The target was the teicoplanin resistance associated membrane protein TcaA from Bacillales, with the sequence: MPVKLKFNKDQIEKHQKNAEIKEDVQTFMEDYTDALNEAYEEEEFSYVSSYFKSDSKAADHIEDRVESGDDVEYSDPKVTKYSKNGDTVTIETEKKDKSGNTIRSQYVLDYDDLLSDFEIKSYTDI

The starting nanobody, numbered sequentially along its chain, was: QVQLQESGGGLVQPGGSLRLSCAASGTIIEYRRMGWYRQAPGKERELVASIGFRGRTKYAESVEGRFTISRDNVKNTLYLQMNSLKPEDTAMYYCRDLGDKSWGQGTQVTVSS

Backbone model:
């Protein structure tokens, strides 16, 4: 007599992994913000370059800002919205600038499921 | 071009320790996201540990508390200290520059009774 199937191991693992990815992108953005601040302070893009997809619009934009010596420092990054569609993760963040103003941004990231890793493709302040 | 060379693998009894090394060239690992991955026979490569800017680390749940990732910026070398080794830690271990997606050749760790 067949036993009715319950949720299989793959479905359970997928739900757990999705929750982990949401937590991981918060940690990624914290690490990125620290690296970004160092890149601005030292005027050296290599401090932050590993966080970007190679040749992305975001990488080019940040490289230009860092090399032009912009006086930028951010604190307290928080992921406030999250969605995932295939390998694309889209988030909104809030962070504080030097004056304590809240800066909101949308980021589009590639997520590599096998490697458990993110790369920033683009961002827009909103 | 990033080149990575792992070493320090070997055969060890359960409960033993090993330290893996990854000598890097063509990159300055101080500023890079670096990681250790492993691949057991018949399985996909999986993240073991990563280290980012200012040393922020992440560990797979199965190794947390037993493994420690670190780096020596003078030697440009990434490390994985593996303590309390278990048979399920048996795998080929690879280091990686996550931003450049470069791999090392791997070093075998075998934990057997």
């Amino acid at each position: 007599m067949p036993v009715k199937l319950k949720f299989n191991k793959d479905q359970i693992e997928k739900h757990q992994k999705n929750a982990e990815i949401k937590e991981d992108v918060q940690t990624f953005m914290e690490d990125y913000t620290d690296a970004l601040n160092e890149a601005y302070e030292e005027e050296e893009f290599s401090y932050v370059s590993s966080y970007f997809k190679s040749d992305s619009k975001a990488a080019d934009h940040i490289e230009d800002r860092v090399e032009s010596g912009d006086d930028v420092e951010y604190s307290d990054p928080k992921v406030t919205k999250y969605s995932k569609n295939g390998d694309t993760v889209t988030i909104e963040t809030e962070k504080k600038d030097k004056s304590g103003n809240t800066i909101r941004s949308q980021y589009v990231l590639d997520y590599d499921d096998l490697l458990s890793d993110f790369e920033i493709k683009s961002y827009t302040d909103i | 071009q990033v080149q990575l060379q792992e070493s320090g693998g070997g055969l060890v009894q359960p409960g033993g320790s090993l330290r893996l090394s990854c000598a890097a060239s063509g990159t300055i690992i101080e500023y890079r996201r670096m990681g250790w991955y492993r691949q057991a026979p018949g399985k996909e490569r999986e993240l073991v540990a990563s280290i980012g800017f200012r040393g922020r680390t992440k560990y797979a749940e199965s190794v947390e508390g037993r493994f420690t990732i670190s780096r020596d910026n003078v030697k440009n070398t990434l490390y994985l200290q593996m303590n309390s080794l278990k048979p399920e830690d048996t795998a080929m271990y690879y280091c990686r520059d996550l931003g450049d997606k470069s791999w090392g050749q791997g070093t075998q760790v075998t934990v057997s009774s």

All structures and binding effects reported here were computed predictions, not measurements.

The first mutant combined F to P at position 53 (CDR2) with L to G at position 98 (CDR3). The binder's F53 had packed against target D34, A35, E38 and Y47 and made backbone hydrogen bonds to D31 and Y51, while its L98 lay against target D117. Predicted engagement fell far below that of the starting design, which remained the incumbent. No reliable pose emerged. Proline lacks a backbone NH and glycine loosens a loop, so either could have been responsible.

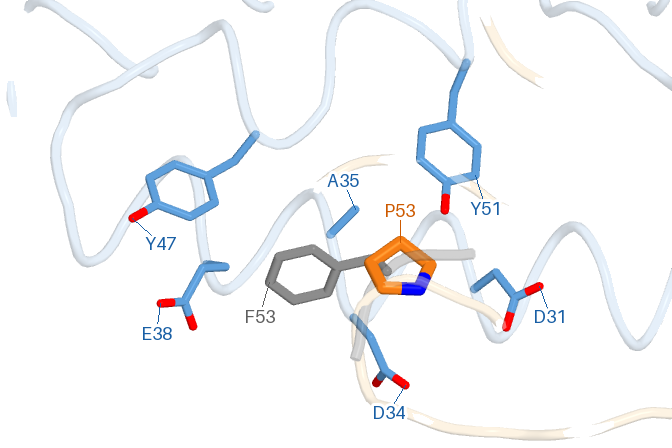
F to P at position 53 near target D31, A35, Y47 and Y51, with the old side chain gray, the new one orange and target residues blue. In every panel, a dashed line is a polar contact in that particular model; only those that persist from model to model count as bonds in the text.

The next mutant paired I to T at position 28 (CDR1), which had no steady target contact, with F to V at position 53, which lay against target A35, Y47 and their neighbours. Predicted affinity rose as a result, and this mutant became the incumbent. The binder's T28 remained uninvolved, while V53 packed against target A35, Y47 and Y51. Binder Y31 and R54 gained packing, although R56 lost its salt bridge to target D31. A compact hydrophobic residue may have seated the loop better, but the two substitutions were not separated.

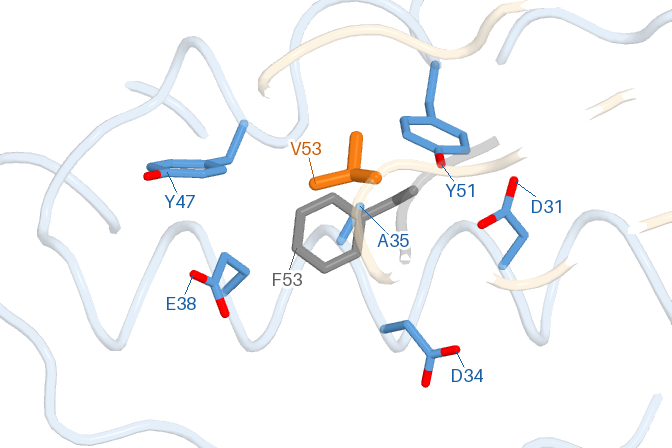
F to V at position 53, with target A35, E38, Y47 and Y51.

R to Y at position 33 (CDR1) replaced an arginine that hydrogen-bonded to the backbone of target S50 and F118, packed against Y51 and formed a salt bridge with D117. This mutant was predicted to be a far worse binder than the incumbent. The tyrosine packed against target F28 and Y51 and bonded to S50 through its backbone, but the F118 bond and the salt bridge were gone. Binder K101 reached target D117 instead, apparently without making up for the arginine's combination of charge and hydrogen-bond donors.

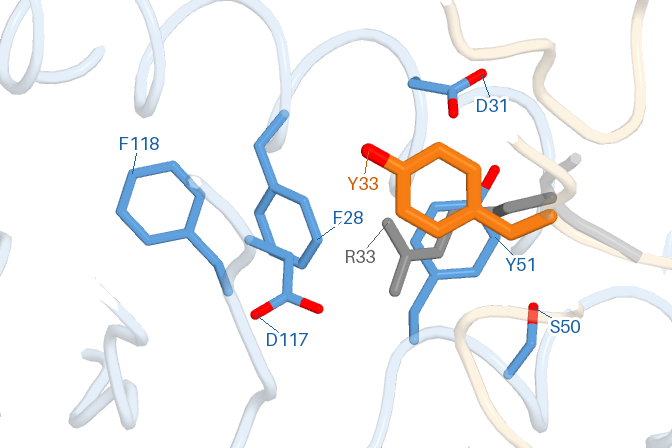
R to Y at position 33, with target F28, S50, Y51, D117 and F118.

G to W at position 52 (CDR2) enlarged a residue that had only grazed target D31 and Y51. With this substitution, the binder was expected to bind less well. The tryptophan packed against target T27, F28 and D31, but the pose shifted, and binder Y31, R32 and V53 lost packing on target S46, S50 and A35, respectively. The ring probably made room for itself by displacing the binder.

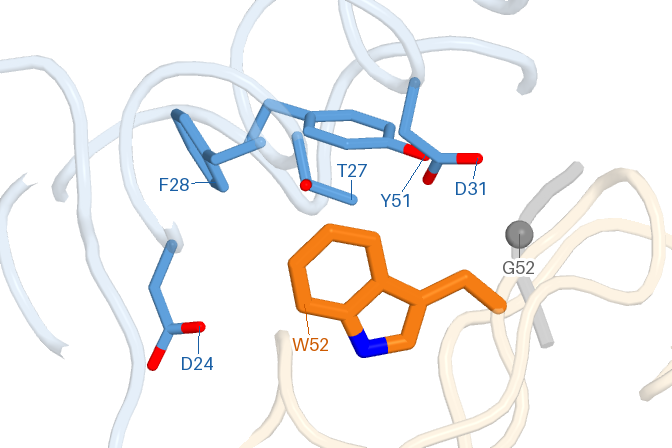
G to W at position 52, with target T27, F28, D31 and Y51.

Y to F at position 31 (CDR1) was combined with R to G at position 56 (CDR2). The tyrosine had rested on target S46 and Y47, and the arginine had packed against target E30 and D31 and formed salt bridges with E30 and D34. The mutant's predicted binding was weaker than the incumbent's. The phenylalanine kept the tyrosine's contacts, whereas the glycine scarcely reached target D31, making the lost charge the likelier cause.

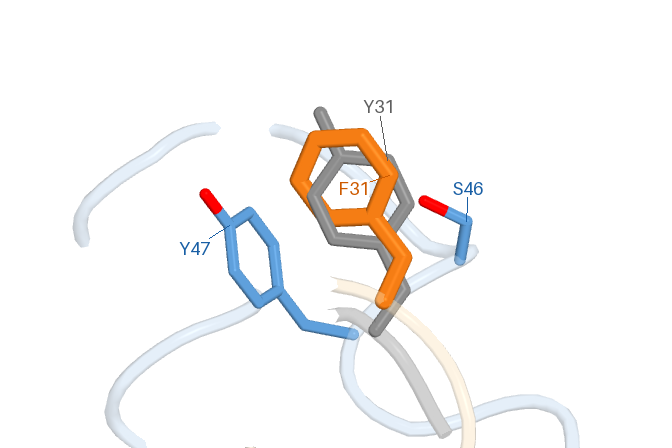
Y to F at position 31, with target S46 and Y47.

Y to N at position 31 and R to I at position 33 together replaced the ring on target S46 and Y47 and the arginine bonded to target S50, D117 and F118. Their predicted effect was a large reduction in engagement, and no dependable pose was found. Isoleucine could offer none of the arginine's side-chain bonds, although the lost ring may also have mattered.

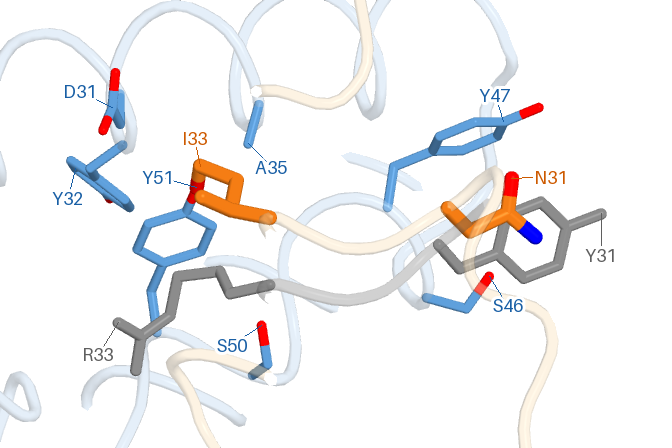
R to I at position 33 and Y to N at position 31, with target S46, Y47, S50 and Y51.

R to A at position 56, made alone, removed the side chain that paired with target E30 and D34. Predicted affinity declined as a result. The alanine only brushed target D31, and binder R54 lost its contacts with target N37 and E41. This suggested that the acidic face of the target helix rewarded a long, positive side chain, which may also have steadied the surrounding loop.

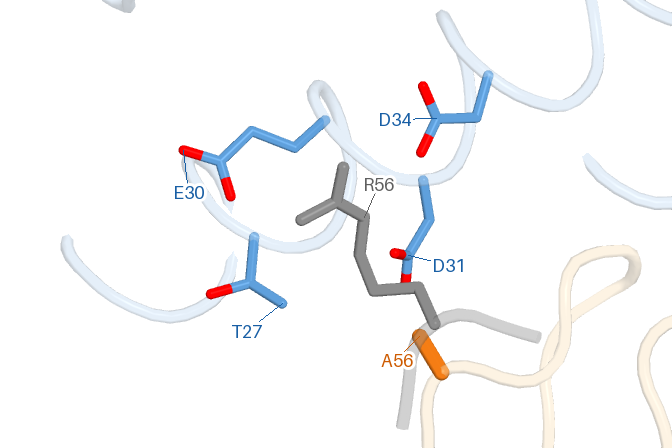
R to A at position 56, with target E30, D31 and D34.

Another mutant carried R to Y at both positions 32 and 33 in CDR1. The binder's R32 had packed against target S50, and its R33 had bonded to target S50, D117 and F118. This mutant was modelled as a far worse binder than the incumbent and could not be placed with confidence. Tyrosine at position 33 had been costly alone, so the part played by position 32 remained unclear.

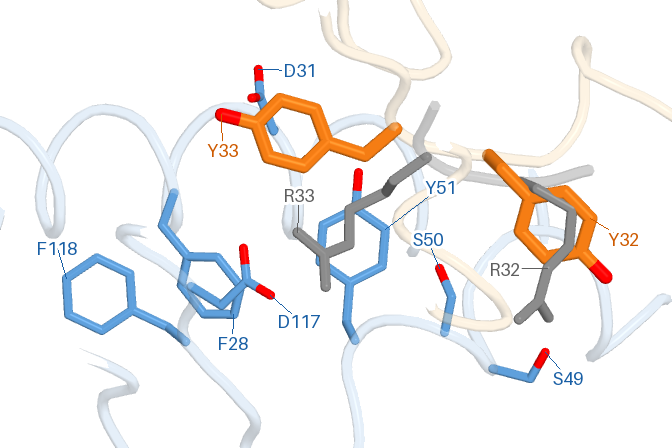
R to Y at positions 32 and 33, with target S49, S50, D117 and F118.

R to P at position 54 (CDR2) replaced an arginine that packed against target D34, N37 and E38 and formed salt bridges with E38 and E41. With proline there, the binder was expected to bind more weakly. The new residue touched only target D34, although binder V53 gained a backbone hydrogen bond to target Y51. Reduced coverage of the helix or a constrained loop could have explained the decline.

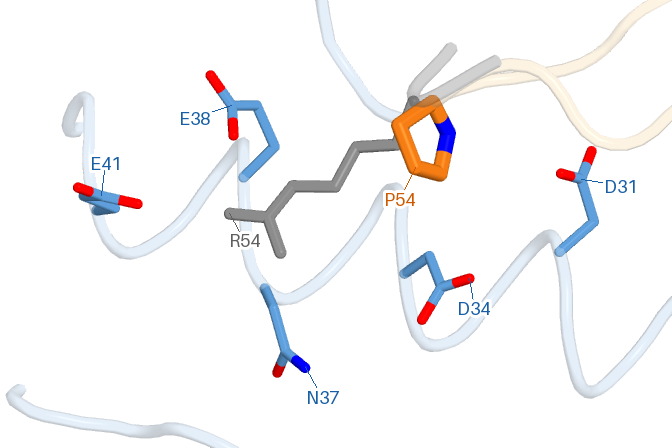
R to P at position 54, with target D34, N37, E38 and E41.

R to E at position 54 was paired with L to D at position 98. The arginine had engaged target E38 and E41, while the leucine now made only marginal contact with target D117. Predicted binding was far weaker than the incumbent's, with no trustworthy pose. Both substitutions placed negative charge beside target carboxylates, so repulsion was plausible at either site.

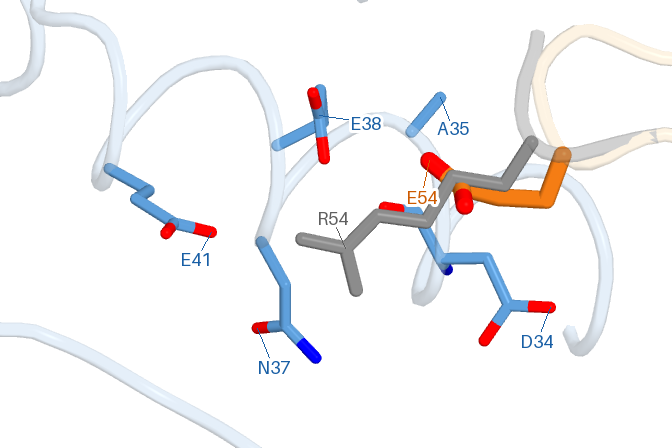
R to E at position 54, with target D34, E38 and E41.

R to K at position 33 came with K to N at position 101 (CDR3), changing the residues that formed salt bridges with target D117 and E119, respectively. The computed effect was reduced engagement. The new lysine still packed against target Y51 but paired with D31 and made no hydrogen bonds to S50 or F118, while the asparagine found no steady partner. Charge alone seemed unable to reproduce the arginine's bonding, though the lost E119 bridge may have shared the blame.

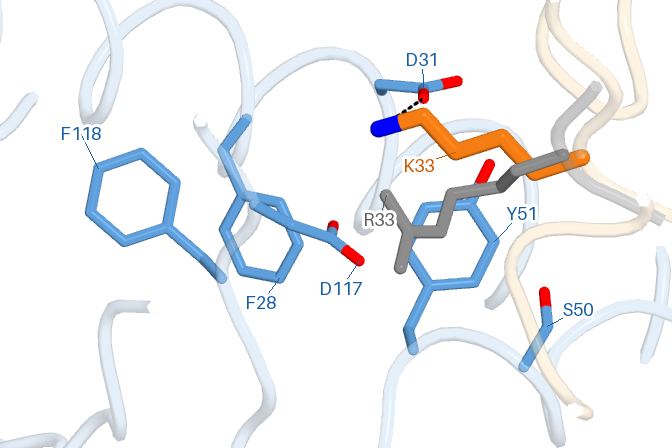
R to K at position 33, with target D31, S50, Y51, D117 and F118.

R to H at position 56 put an imidazole in place of the arginine bridging target E30 and D34. The result was a loss of predicted affinity. The histidine only skimmed target T27 and E30, and although some contacts formed elsewhere, binder Y31, R32 and V53 each lost packing. Being shorter and largely neutral, histidine was probably unable to sustain the salt bridges.

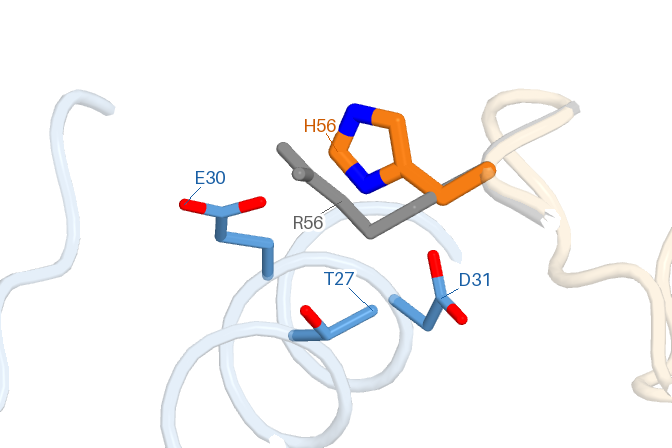
R to H at position 56, with target T27, E30 and D31 and the old binder laid onto the new pose.

Y to V at position 31 and V to K at position 53 altered two residues that shared target Y47, the first also touching S46 and the second A35 and Y51. This mutant was predicted to be a far worse binder than the incumbent, and its pose was unresolved. Removing a ring and introducing a charge at a largely hydrophobic patch could each have been damaging.

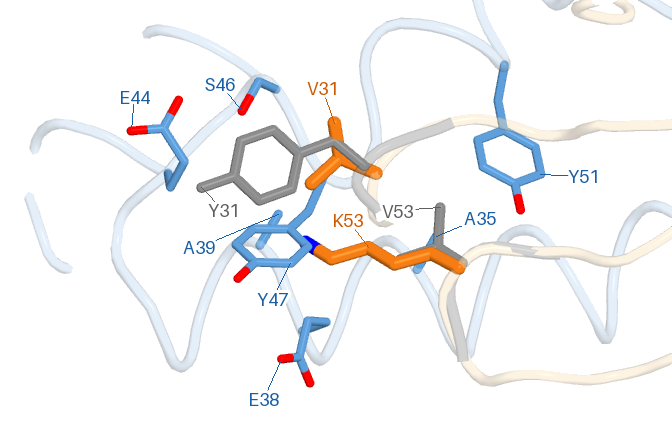
V to K at position 53 and Y to V at position 31, laid onto the earlier design's pose, with target A35, S46, Y47 and Y51.

R to N at position 32 was combined with L to K at position 98. The arginine had packed against target S50, and the leucine had hardly touched target D117. With these substitutions, the binder was expected to bind better, and it became the incumbent. The asparagine only grazed S50, but the lysine packed against D117 and formed a salt bridge with it. Binder V53 gained a backbone hydrogen bond to target Y51 while leaving A35, and binder R54 lost target N37 and E41. The new charge pair was the likeliest benefit, although it was not tested alone.

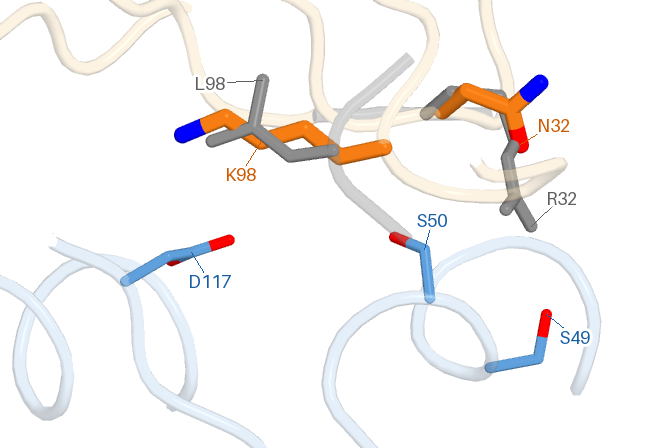
L to K at position 98 and R to N at position 32, with target S49, S50 and D117.

G to S at position 52 and V to I at position 53 slightly enlarged two neighbours. The glycine had grazed target D31 and Y51, and the valine had packed against target Y47 and Y51 with a backbone bond to the latter. Modelled binding was far weaker than the incumbent's. The serine packed against D31, but the isoleucine made only faint contact with the tyrosines and lost the bond. This stretch of CDR2 appeared to fit too closely for the combined extra bulk.

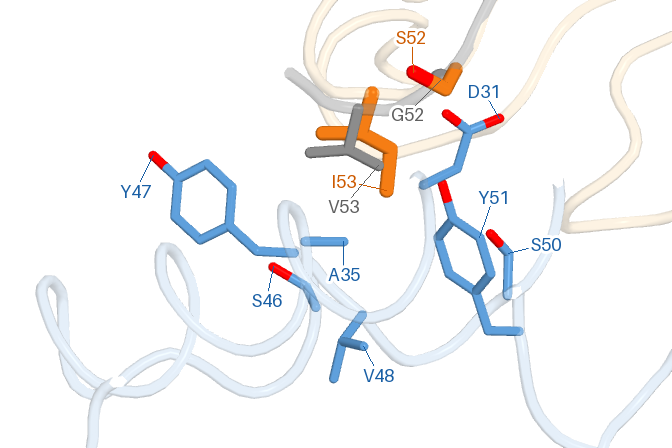
V to I at position 53 and G to S at position 52, with target D31, Y47 and Y51.

R to I at position 54 replaced an arginine that by then packed against target D34 and E38 and formed a salt bridge with E38. Predicted engagement improved, and the mutant became the incumbent. The isoleucine gave up the salt bridge but packed against A35 as well as D34 and E38. Close nonpolar contact with the helix, which proline had supplied only at D34, was probably worth more than an exposed charge pair.

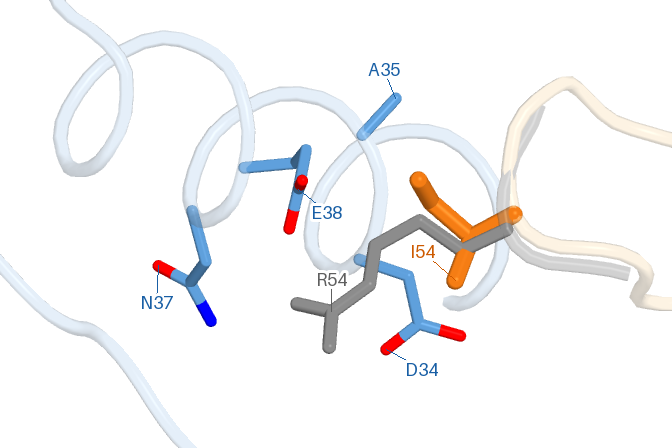
R to I at position 54, with target D34, A35 and E38.

R to T at position 33 was paired with G to F at position 52. The arginine had engaged target S50, Y51, D117 and F118, and the glycine had lain just within reach of target D31 and Y51. Much predicted affinity was lost as a result. The threonine scarcely met S50 and Y51, the phenylalanine packed against D31, and binder V53 lost its bond to target Y51. Lost bonding at position 33 and crowding at position 52 may both have contributed.

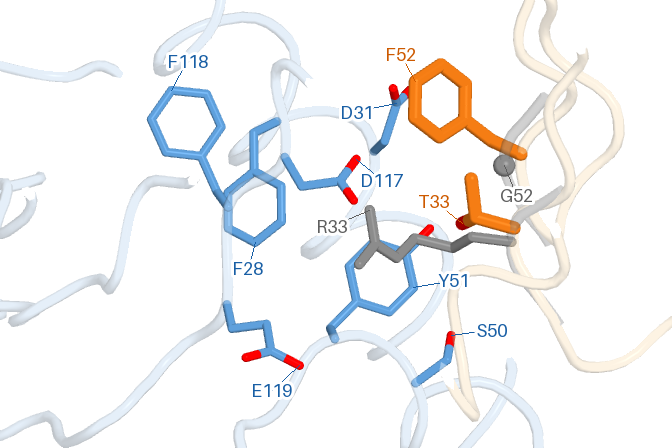
R to T at position 33 and G to F at position 52, with target D31, S50, Y51, D117 and F118.

R to L at position 33 and R to N at position 56 removed the arginines paired with target D117 and with target E30 and D34, respectively. The mutant was predicted to be a worse binder than the incumbent. The leucine retained packing on target S50 and Y51, the asparagine hydrogen-bonded to target D31 and D34, and binder Y37 bonded to target D117. These neutral contacts apparently fell short of the charged ones.

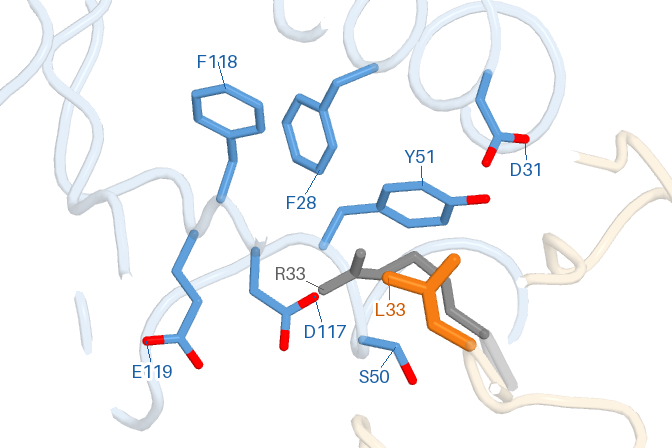
R to L at position 33, with target S50, Y51, D117 and F118.

R to Y at both positions 33 and 56 replaced the same arginines, again the partners of target D117, E30 and D34. With these substitutions, the binder was expected to bind less well than the incumbent. Binder Y33 packed only against target Y51, while Y56 covered target E30, D31 and D34 and hydrogen-bonded to D34. Binder K98 took over the bonds to the backbone of target S50 and F118, and binder R96 paired with target D117. This compensation may explain why the penalty was milder than for tyrosine at position 33 alone in an earlier incumbent.

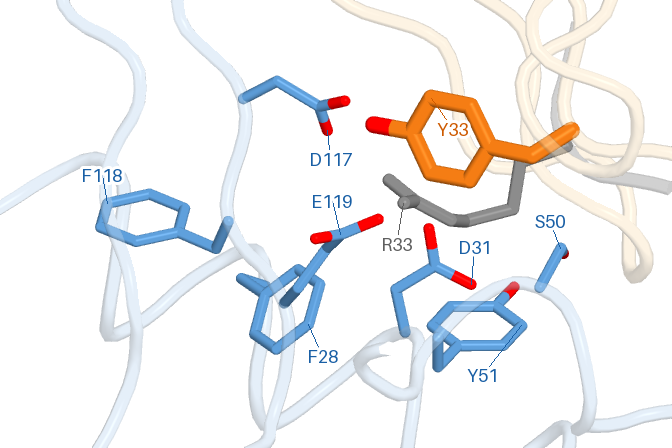
R to Y at position 33, with target S50, Y51, D117 and F118.

The best design overall carried I to T at position 28, R to N at 32, F to V at 53, R to I at 54 and L to K at 98. It was predicted to bind far better than the starting nanobody, with a confidently modelled interface. Its sequence was: QVQLQESGGGLVQPGGSLRLSCAASGTTIEYNRMGWYRQAPGKERELVASIGVIGRTKYAESVEGRFTISRDNVKNTLYLQMNSLKPEDTAMYYCRDKGDKSWGQGTQVTVSS

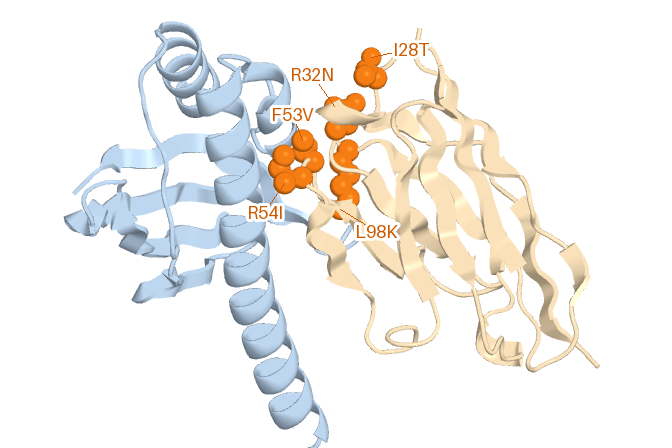
The final complex, with the target pale blue, the binder pale orange and side chains that differ from the start as orange spheres.

The predictions favored a binder that met this acidic surface with well-placed positive charges around a compact hydrophobic centre. Arginine was preferred at binder position 33, where it joined target D117 to the backbone of S50 and F118, and at position 56, facing target E30 and D34. Every mutant lacking either arginine fared worse. Lysines at binder positions 58, 98 and 101 paired with target D24, D117 and E119, though none was tested in isolation.

At the centre, the favored residues were glycine at binder position 52, valine at 53 against target Y47 and Y51, and isoleucine at 54 against target D34, A35 and E38. Binder Y31 rested on target S46 and Y47, while framework Y37, L47 and W103, never varied, held the target loop at L115 and the adjoining S116. Binder E61 remained close to the like-charged target E20, also untested. The predictions argued against bulk at position 52, proline at 54, the combination of acidic residues at 54 and 98, and any trade of the two key arginines for shorter or neutral side chains.